# Designing a nanobody against an ArnR1-like winged helix-turn-helix protein

The target is an ArnR1-like winged helix-turn-helix domain-containing protein from Criblamydiaceae, possibly a single domain of it.

Target sequence: MGKDTKDTKFMLALYDMANERGDIYMPISRYEVGKKIALQDRGVNAICKLLVQANFIRKEDEELVYLTEHGFSLVKNLRKLS

The binder is a 120-residue nanobody (VHH), numbered sequentially rather than by an antibody scheme.

Starting sequence: DVQLVESGGGLVQAGGSLGLSCAASGTLSSFSFMGWYRQAPGKQREMVATSDNDGGTFYADSAKGRFTISRDNAKNTVYLQMNSLKPEDTAVYYCNYIEFREGYTMLTYWGQGTQVTVSS

Predicted starting complex, target first:
Amino acid sequence: MGKDTKDTKFMLALYDMANERGDIYMPISRYEVGKKIALQDRGVNAICKLLVQANFIRKEDEELVYLTEHGFSLVKNLRKLS
Amino acid sequence: DVQLVESGGGLVQAGGSLGLSCAASGTLSSFSFMGWYRQAPGKQREMVATSDNDGGTFYADSAKGRFTISRDNAKNTVYLQMNSLKPEDTAVYYCNYIEFREGYTMLTYWGQGTQVTVSS
């Protein structure tokens, strides 16, 4: 994995955590995803704002986020580059 | 840098159709999403439709069944055919280009926007 952006680490971790629970679209605590990639809550919130705007994730509530089909396409493409 | 040129907006009656196009130029990535987002007055910008390099297409629920996105990779151009237009579709439509360069920086580019107005 070359020089990371926090955006792509967040997307990959969200996918992995949801997939481990049997549903790649499962809502996951954004702050639990942040802990997985060593990102503080403030950084998580900034990243999620951008990812929601791009429709790679959606908010279910103030804490939970989930992948969209658009976001899953991003994950698949990121895996091809790694 | 990436530059985006949109065209095709305008005024149309409800039930009508419009086609939008957006040509990208500059230093383009082999891994990108191109598509259309829209922003109505007083609302946040929202995705309408996007397409990846591999023919994948993705639609907002409000667009499914009425709008069709297509992409010509040889021309680096994305098209949005909008049918069965409703007054609720009135917005500025923005072309969007999102790329992922080797080394994982996500870069987002926006066009100037083109107004679509659907009268009742």
């Amino acid at each position: 994995m070359g020089k990371d952006t926090k955006d792509t680490k967040f997307m990959l971790a969200l996918y992995d955590m949801a997939n481990e629970r049997g549903d790649i679209y499962m809502p996951i605590s954004r702050y639990e995803v942040g802990k997985k990639i060593a990102l503080q809550d403030r950084g998580v919130n900034a990243i999620c704002k951008l990812l929601v705007q791009a429709n790679f994730i959606r908010k279910e509530d103030e804490e939970l986020v989930y992948l969209t089909e658009h976001g899953f396409s991003l994950v698949k493409n990121l895996r091809k580059l790694s | 840098d990436v530059q985006l040129v949109e065209s095709g907006g305008g005024l149309v009656q409800a039930g009508g159709s419009l086609g939008l196009s957006c040509a990208a130029s500059g230093t383009l990535s082999s891994f990108s999403f191109m598509g259309w987002y829209r922003q109505a007055p007083g609302k946040q910008r929202e995705m309408v439709a996007t397409s990846d390099n591999d023919g994948g297409t993705f639609y907002a629920d409000s667009a499914k069944g009425r709008f069709t996105i297509s992409r010509d990779n040889a021309k680096n151009t994305v098209y949005l055919q909008m049918n069965s237009l409703k007054p609720e579709d009135t917005a500025v439509y923005y072309c969007n280009y999102i790329e992922f360069r080797e080394g994982y920086t996500m870069l987002t580019y926006w066009g100037q926007g083109t107004q679509v107005t659907v009268s009742s």

The site includes the target's helix from Glu69 to Leu81, the stretch from Leu50 to Phe56, and residues near the N-terminus. All structures and effects on binding here are computed, and none has been measured. Replacements are always in the binder, and each is made on the working design, the best so far.

## 1. Phe58→Ala/Phe100→Tyr

In the starting binder, CDR2's Phe58 rests against target Glu69, His70 and Ser73, and CDR3's Phe100 against target Leu74. With both replaced, the predicted hold on the target is looser. The complex cannot be modeled reliably, so new contacts are unknown. Alanine gives up the ring's surface and tyrosine adds a hydroxyl near a hydrophobic patch; either could be responsible.

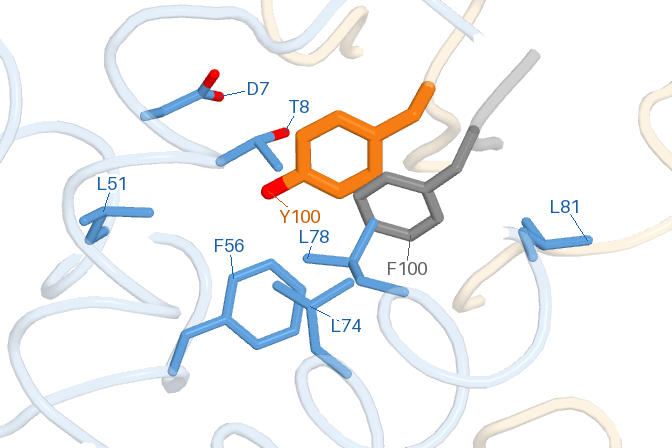
Phe100→Tyr near target Thr8, Phe56 and Leu74, with the old side chain gray, the new one orange and target residues blue. These views use one predicted model apiece and draw its polar contacts as dashes; the text goes by what most predictions agree on, which may be fewer bonds.

## 2. Phe31→Ser/Phe58→Leu

Phe31 in CDR1 covers target Leu74, Asn77, Leu78 and Leu81, while Phe58 lies at the start of the same helix. After these replacements, the binder is expected to lose much affinity. No dependable placement emerges. Shrinking both side chains may leave too little hydrophobic contact along the helix.

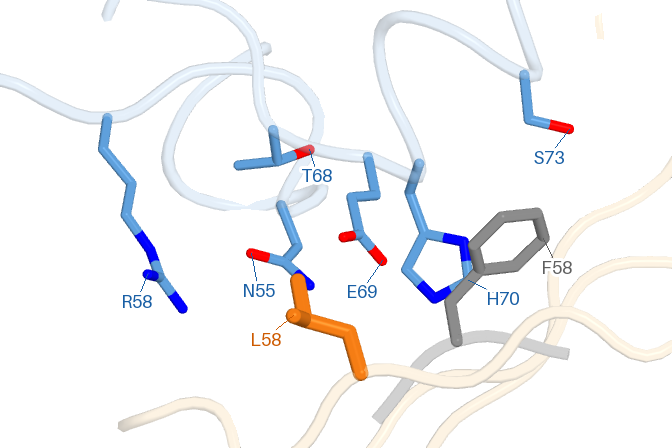
Phe58→Leu near target Glu69, His70 and Ser73.

## 3. Phe31→Trp/Tyr104→Trp

Phe31 lies over the target's leucines, whereas Tyr104 in CDR3 only grazes target Thr5. The predicted effect on binding is about neutral, and the working design stays.

The binder shifts. Trp31 touches only target Asn77, and framework Met47 loses target His70. Trp104 makes a backbone hydrogen bond to target Thr8 and meets Leu12, Leu78 and Ser82. These gains and losses plausibly cancel.

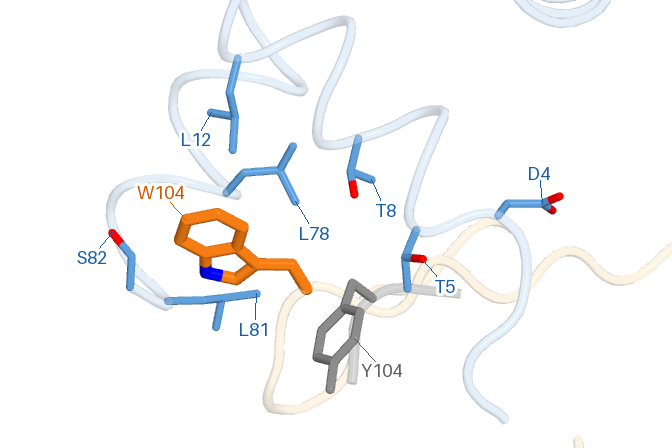
Tyr104→Trp near target Thr8, Leu12, Leu78 and Ser82.

## 4. Phe58→Trp/Thr105→Asp

Phe58 sits against target Glu69, His70 and Ser73, and CDR3's Thr105 brushes target Thr5. The model estimates that this pair diminishes binding. The geometry is uncertain, but the larger ring may fit poorly, or the new negative charge may be unwelcome near target Asp4 and Asp7.

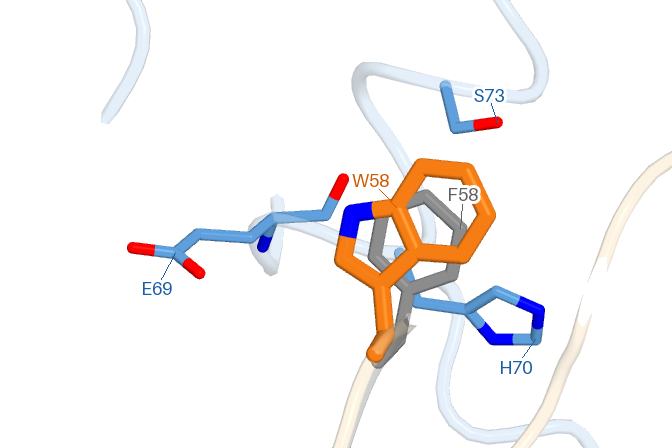
Phe58→Trp near target Glu69, His70 and Ser73.

## 5. Asp52→Gly/Phe58→His

Asp52 in CDR2 hydrogen-bonds to target Ser73, which Phe58 also touches. For the binder carrying both replacements, association is predicted to be disfavored relative to the working design. There is no trustworthy structure to inspect. Glycine cannot make the side-chain bond and histidine is more polar than phenylalanine, so CDR2 may lose support in either place.

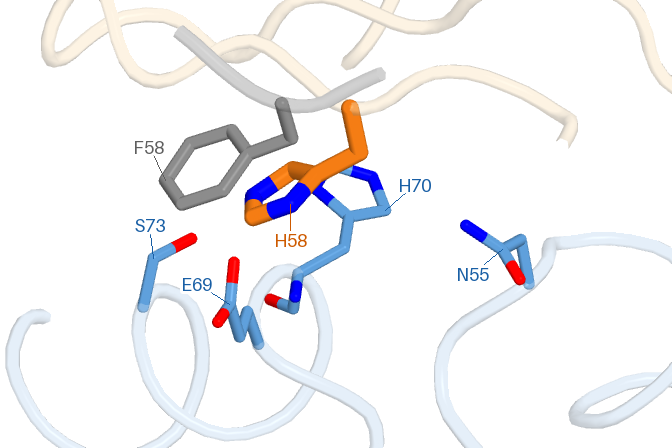
Phe58→His near target Asn55, Glu69, His70 and Ser73.

## 6. Ile98→Pro/Tyr104→Asn

Ile98, at the base of CDR3, contacts target Ala54 and Phe56; Tyr104 skims target Thr5. The variant's modeled hold is looser, and its position on the target is unresolved. Proline lacks a backbone NH and could distort the strand leading into CDR3, though asparagine may also contribute.

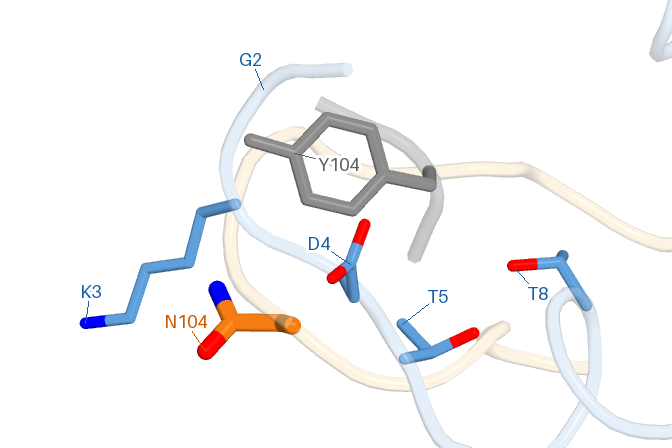
Tyr104→Asn near target Lys3, Asp4 and Thr5, with the variant laid onto the earlier design's pose.

## 7. Phe33→Ser/Tyr104→Trp

CDR1's Phe33 sits centrally, against target Phe56, His70, Ser73 and Leu74, while Tyr104 is peripheral. The binder is predicted to suffer a large loss in affinity, and no convincing complex forms in the model. Trp104 is tolerated in design 3, albeit with a different partner replacement, so loss of the central ring is the likelier cause.

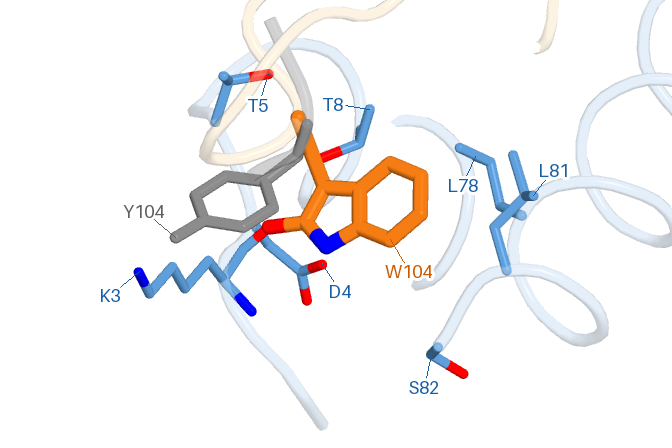
Tyr104→Trp near target Thr5, Thr8, Leu78 and Leu81.

## 8. Phe31→Leu/Phe33→Tyr/Thr105→Pro

Phe31 covers the target helix from Leu74 to Leu81, Phe33 occupies the center of the site, and Thr105 brushes target Thr5. The computed effect on binding is positive, and this becomes the working design.

Tyr33 keeps ring contacts with target Phe56, His70 and Leu74, and adds hydrogen bonds to Ser73, Asn77 and the Leu74 backbone. Leu31 retains only target Asn77, Pro105 grazes target Asp7, and binder Glu102 reaches target Met1. A hydroxyl that finds polar partners while its ring stays in place is an attractive explanation, but the three replacements share the credit.

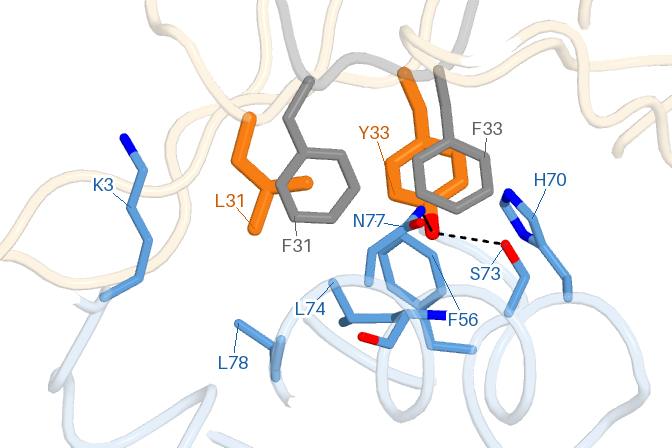
Phe33→Tyr and Phe31→Leu near target Phe56, His70, Ser73, Leu74 and Asn77.

## 9. Asp54→Asn/Phe100→Ser

Asp54 in CDR2 forms a salt bridge with target Lys80, and Phe100 now nestles among target Thr8, Phe56 and Leu74. The model estimates weaker binding for this pair.

Asn54 only brushes target Asn77, and Ser100 makes faint contact with Thr8, Leu74 and Leu78. Binder Leu31 gains target Leu81, which apparently cannot offset losing both a charge pair and hydrophobic bulk.

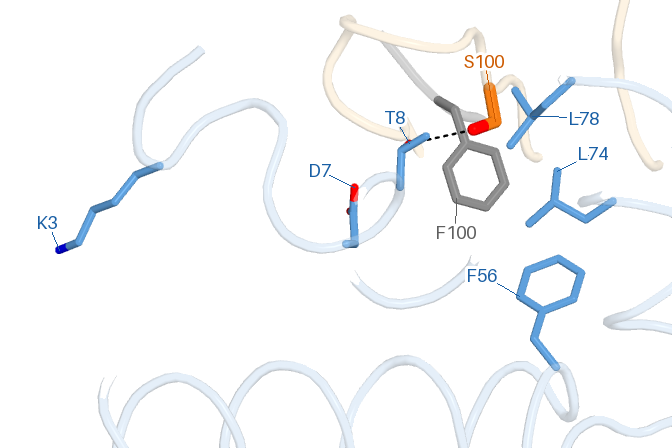
Phe100→Ser near target Thr8, Phe56, Leu74 and Leu78.

## 10. Ser29→Ile/Leu31→Val/Met106→His

CDR1's Ser29 has no lasting target contact, and Leu31 touches target Asn77. CDR3's Met106 lies against target Leu50, Leu51, Ala54 and Phe56, with a backbone hydrogen bond to Asp7. Association is predicted to be strongly disfavored, and the binder cannot be placed with confidence. A rigid, polar histidine may suit that hydrophobic patch poorly, although the CDR1 changes could matter too.

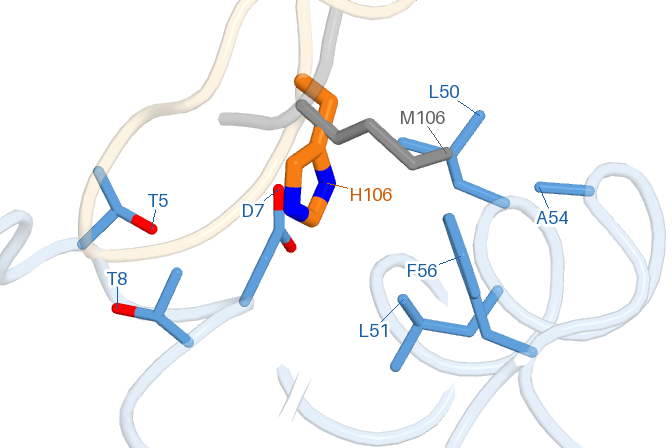
Met106→His near target Asp7, Leu50, Leu51, Ala54 and Phe56, with the variant laid onto the earlier design's pose.

## 11. Ser29→Gly/Thr50→Pro

Ser29 makes no steady contact, while Thr50 in CDR2 both touches and hydrogen-bonds to target His70. Judged against the working design, the predicted hold is looser.

Gly29 stays clear of the target, and Pro50 touches His70 without the hydrogen bond. Binder Leu31 gains target Leu81, but binder Tyr37, Met47 and Glu102 lose side-chain contact with target Ala54, His70 and Met1, respectively. The threonine's bond may help seat the neighboring framework.

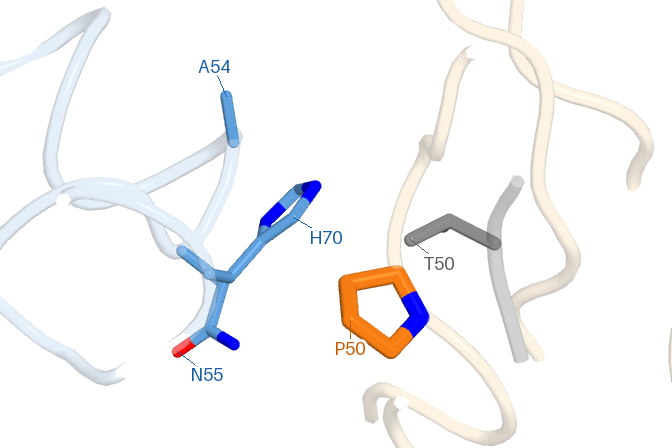
Thr50→Pro near target Ala54, Asn55 and His70, with the old binder laid onto the new pose.

## 12. Tyr33→Phe/Asp54→Ser/Met106→Phe

Tyr33 hydrogen-bonds to the target helix, Asp54 pairs with target Lys80, and Met106 covers the patch around target Leu50. After these replacements, a large loss in affinity is expected. The modeled arrangement is unreliable. Removing the hydroxyl and the charge while stiffening position 106 disturbs separate parts of the interface, and any of them could account for the loss.

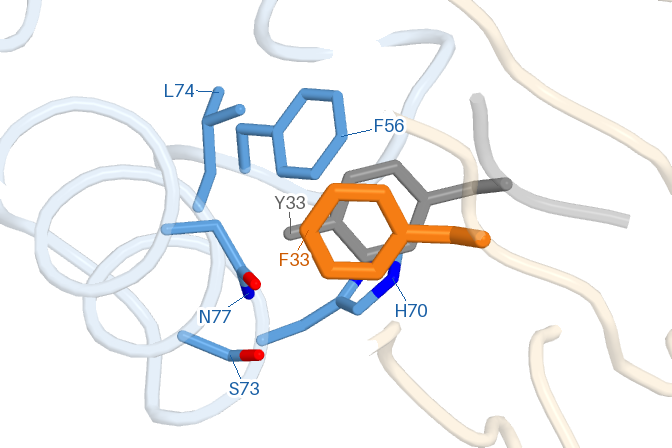
Tyr33→Phe near target Phe56, His70, Ser73, Leu74 and Asn77.

## 13. Thr50→Ile/Ile98→Val

Thr50 hydrogen-bonds to target His70, and Ile98 spans target Ala54 and Phe56. The predicted effect on binding is negative.

Ile50 touches His70 but cannot make the side-chain bond, and the shorter Val98 reaches only Phe56. Binder Tyr37 and Met47 again lose their close fit against target Ala54 and His70. This echoes design 11 and suggests a role for the Thr50 hydroxyl, though neither design isolates it.

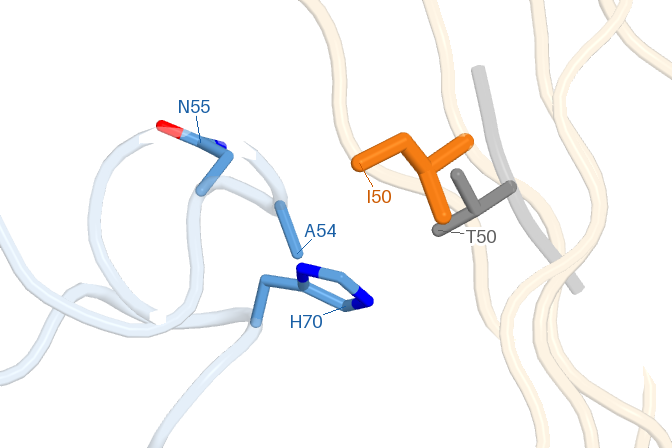
Thr50→Ile near target Ala54, Asn55 and His70.

## 14. Ser29→Ala/Tyr104→Val

Ser29 has no regular partner on the target, and Tyr104 only skims target Thr5. The model estimates that this pair boosts binding, and it becomes the working design.

Ala29 still makes no steady contact, Val104 still skims Thr5, and binder Tyr33 settles against target Ser73. The contacts do little to explain the gain, which may come from loop shape.

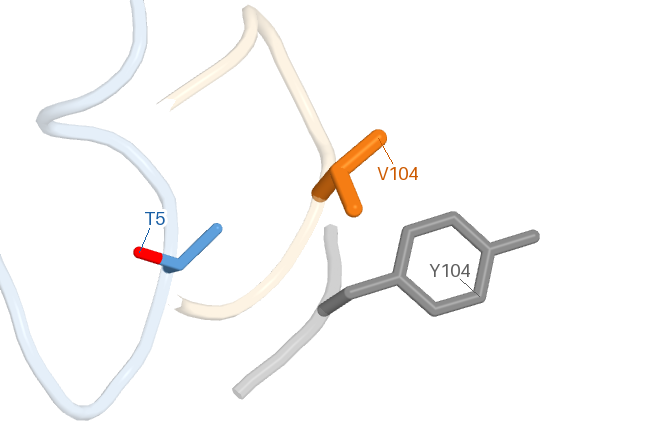
Tyr104→Val near target Thr5.

## 15. Leu31→Arg/Asp52→Gly/Phe58→Leu

Leu31 meets target Asn77, Asp52 now only brushes target Ser73 and Asn77, and Phe58 rests on Glu69, His70 and Ser73. Association is predicted to be strongly disfavored, with no credible bound structure. Arginine brings positive charge near the target's leucines and Lys80, and glycine may loosen CDR2. Leu58 appears in another large loss, but again not alone.

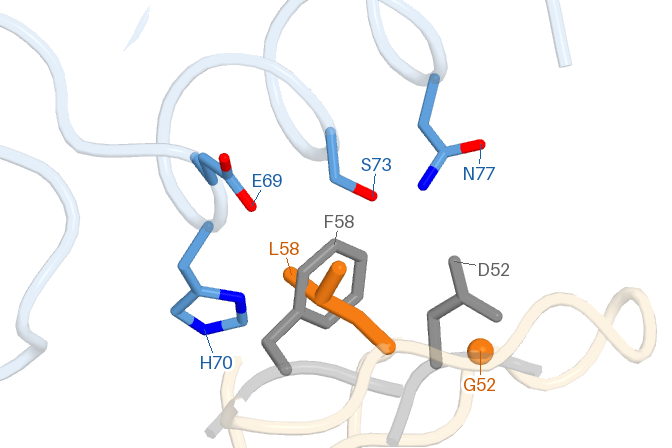
Phe58→Leu and Asp52→Gly near target Glu69, His70, Ser73 and Asn77.

## 16. Ser32→Asn/Phe58→Ile

Ser32 in CDR1 has no persistent target contact, while Phe58 lies against target Glu69, His70 and Ser73. The variant's predicted hold is much firmer, and it becomes the working design.

Asn32 has no steady contact either, and Ile58 touches only His70. Binder Thr50 gains a hydrogen bond to target Asn55, and binder Asp52 moves against His70. Binder Tyr37 switches its hydrogen bond from the backbone of target Ala54 to that of Gln53, while Tyr33 gives up bonds to target Asn77 and the Ser73 backbone.

The compact, β-branched isoleucine may let CDR2 seat better. Smaller size alone is an unlikely explanation, since alanine and leucine appear only in losing designs, and Asn32 could be acting through CDR1's shape.

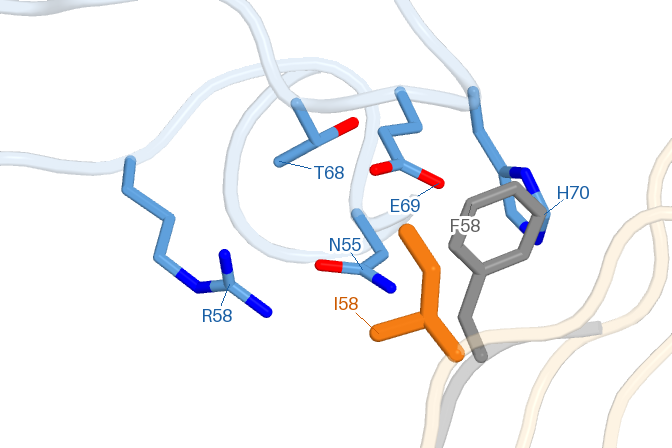
Phe58→Ile near target Asn55, Glu69 and His70, with the old binder laid onto the new pose.

## 17. Ile58→Tyr/Met106→Val

Ile58 touches target His70. Met106 contacts target Leu50, Ala54 and Phe56, and its backbone bonds to Asp7. After these replacements, the binder is expected to lose much affinity, and its placement is uncertain. A restored ring may undo CDR2's new seating, or valine may lack methionine's reach.

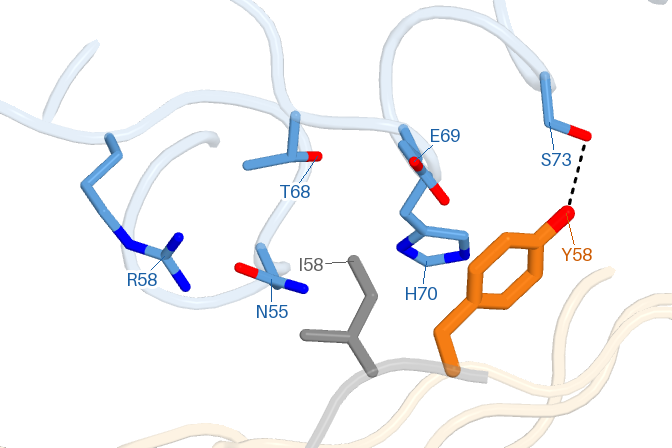
Ile58→Tyr near target Asn55, Glu69, His70 and Ser73.

## The final design

Design 16 is the best overall, with a confidently modeled interface and predicted binding far better than the starting binder's. It carries Ser29→Ala/Phe31→Leu/Ser32→Asn/Phe33→Tyr/Phe58→Ile/Tyr104→Val/Thr105→Pro.

Final sequence: DVQLVESGGGLVQAGGSLGLSCAASGTLASLNYMGWYRQAPGKQREMVATSDNDGGTIYADSAKGRFTISRDNAKNTVYLQMNSLKPEDTAVYYCNYIEFREGVPMLTYWGQGTQVTVSS

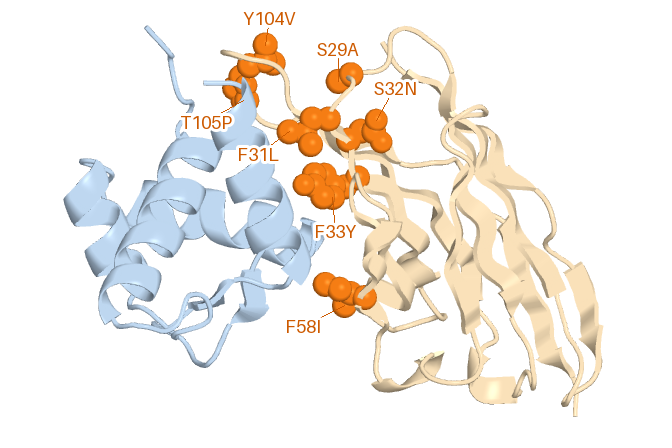
The final complex, with the target pale blue, the binder pale orange and side chains that differ from the start as orange spheres.

## What this target wants

The predictions favor hydrophobic coverage of target Phe56 and its neighbors, bordered by hydrogen bonds. Binder position 33 suits an aromatic ring, with tyrosine reaching target Ser73 and the Leu74 backbone. Phe100 covers target Thr8, Phe56 and Leu74, Ile98 covers Ala54 and Phe56, and the long, flexible Met106 extends to Leu50.

Around target Asn55 and His70, the predictions favor a small hydrogen-bonding side chain at binder position 50 and isoleucine at 58. Framework Tyr37 and Trp110 engage target Gln53, and Met47 meets Asn55. Binder positions 31, 104 and 105 tolerate more change.

The replacements to avoid are serine at 33 or 100, loss of the hydroxyl at 50, glycine at 52, shortening Ile98, and rings or a short side chain at 106. Designs that neutralize Asp54 also fare worse, although its salt bridge is not among the final contacts. Because every design combines replacements, these predicted preferences remain inferences about any single position.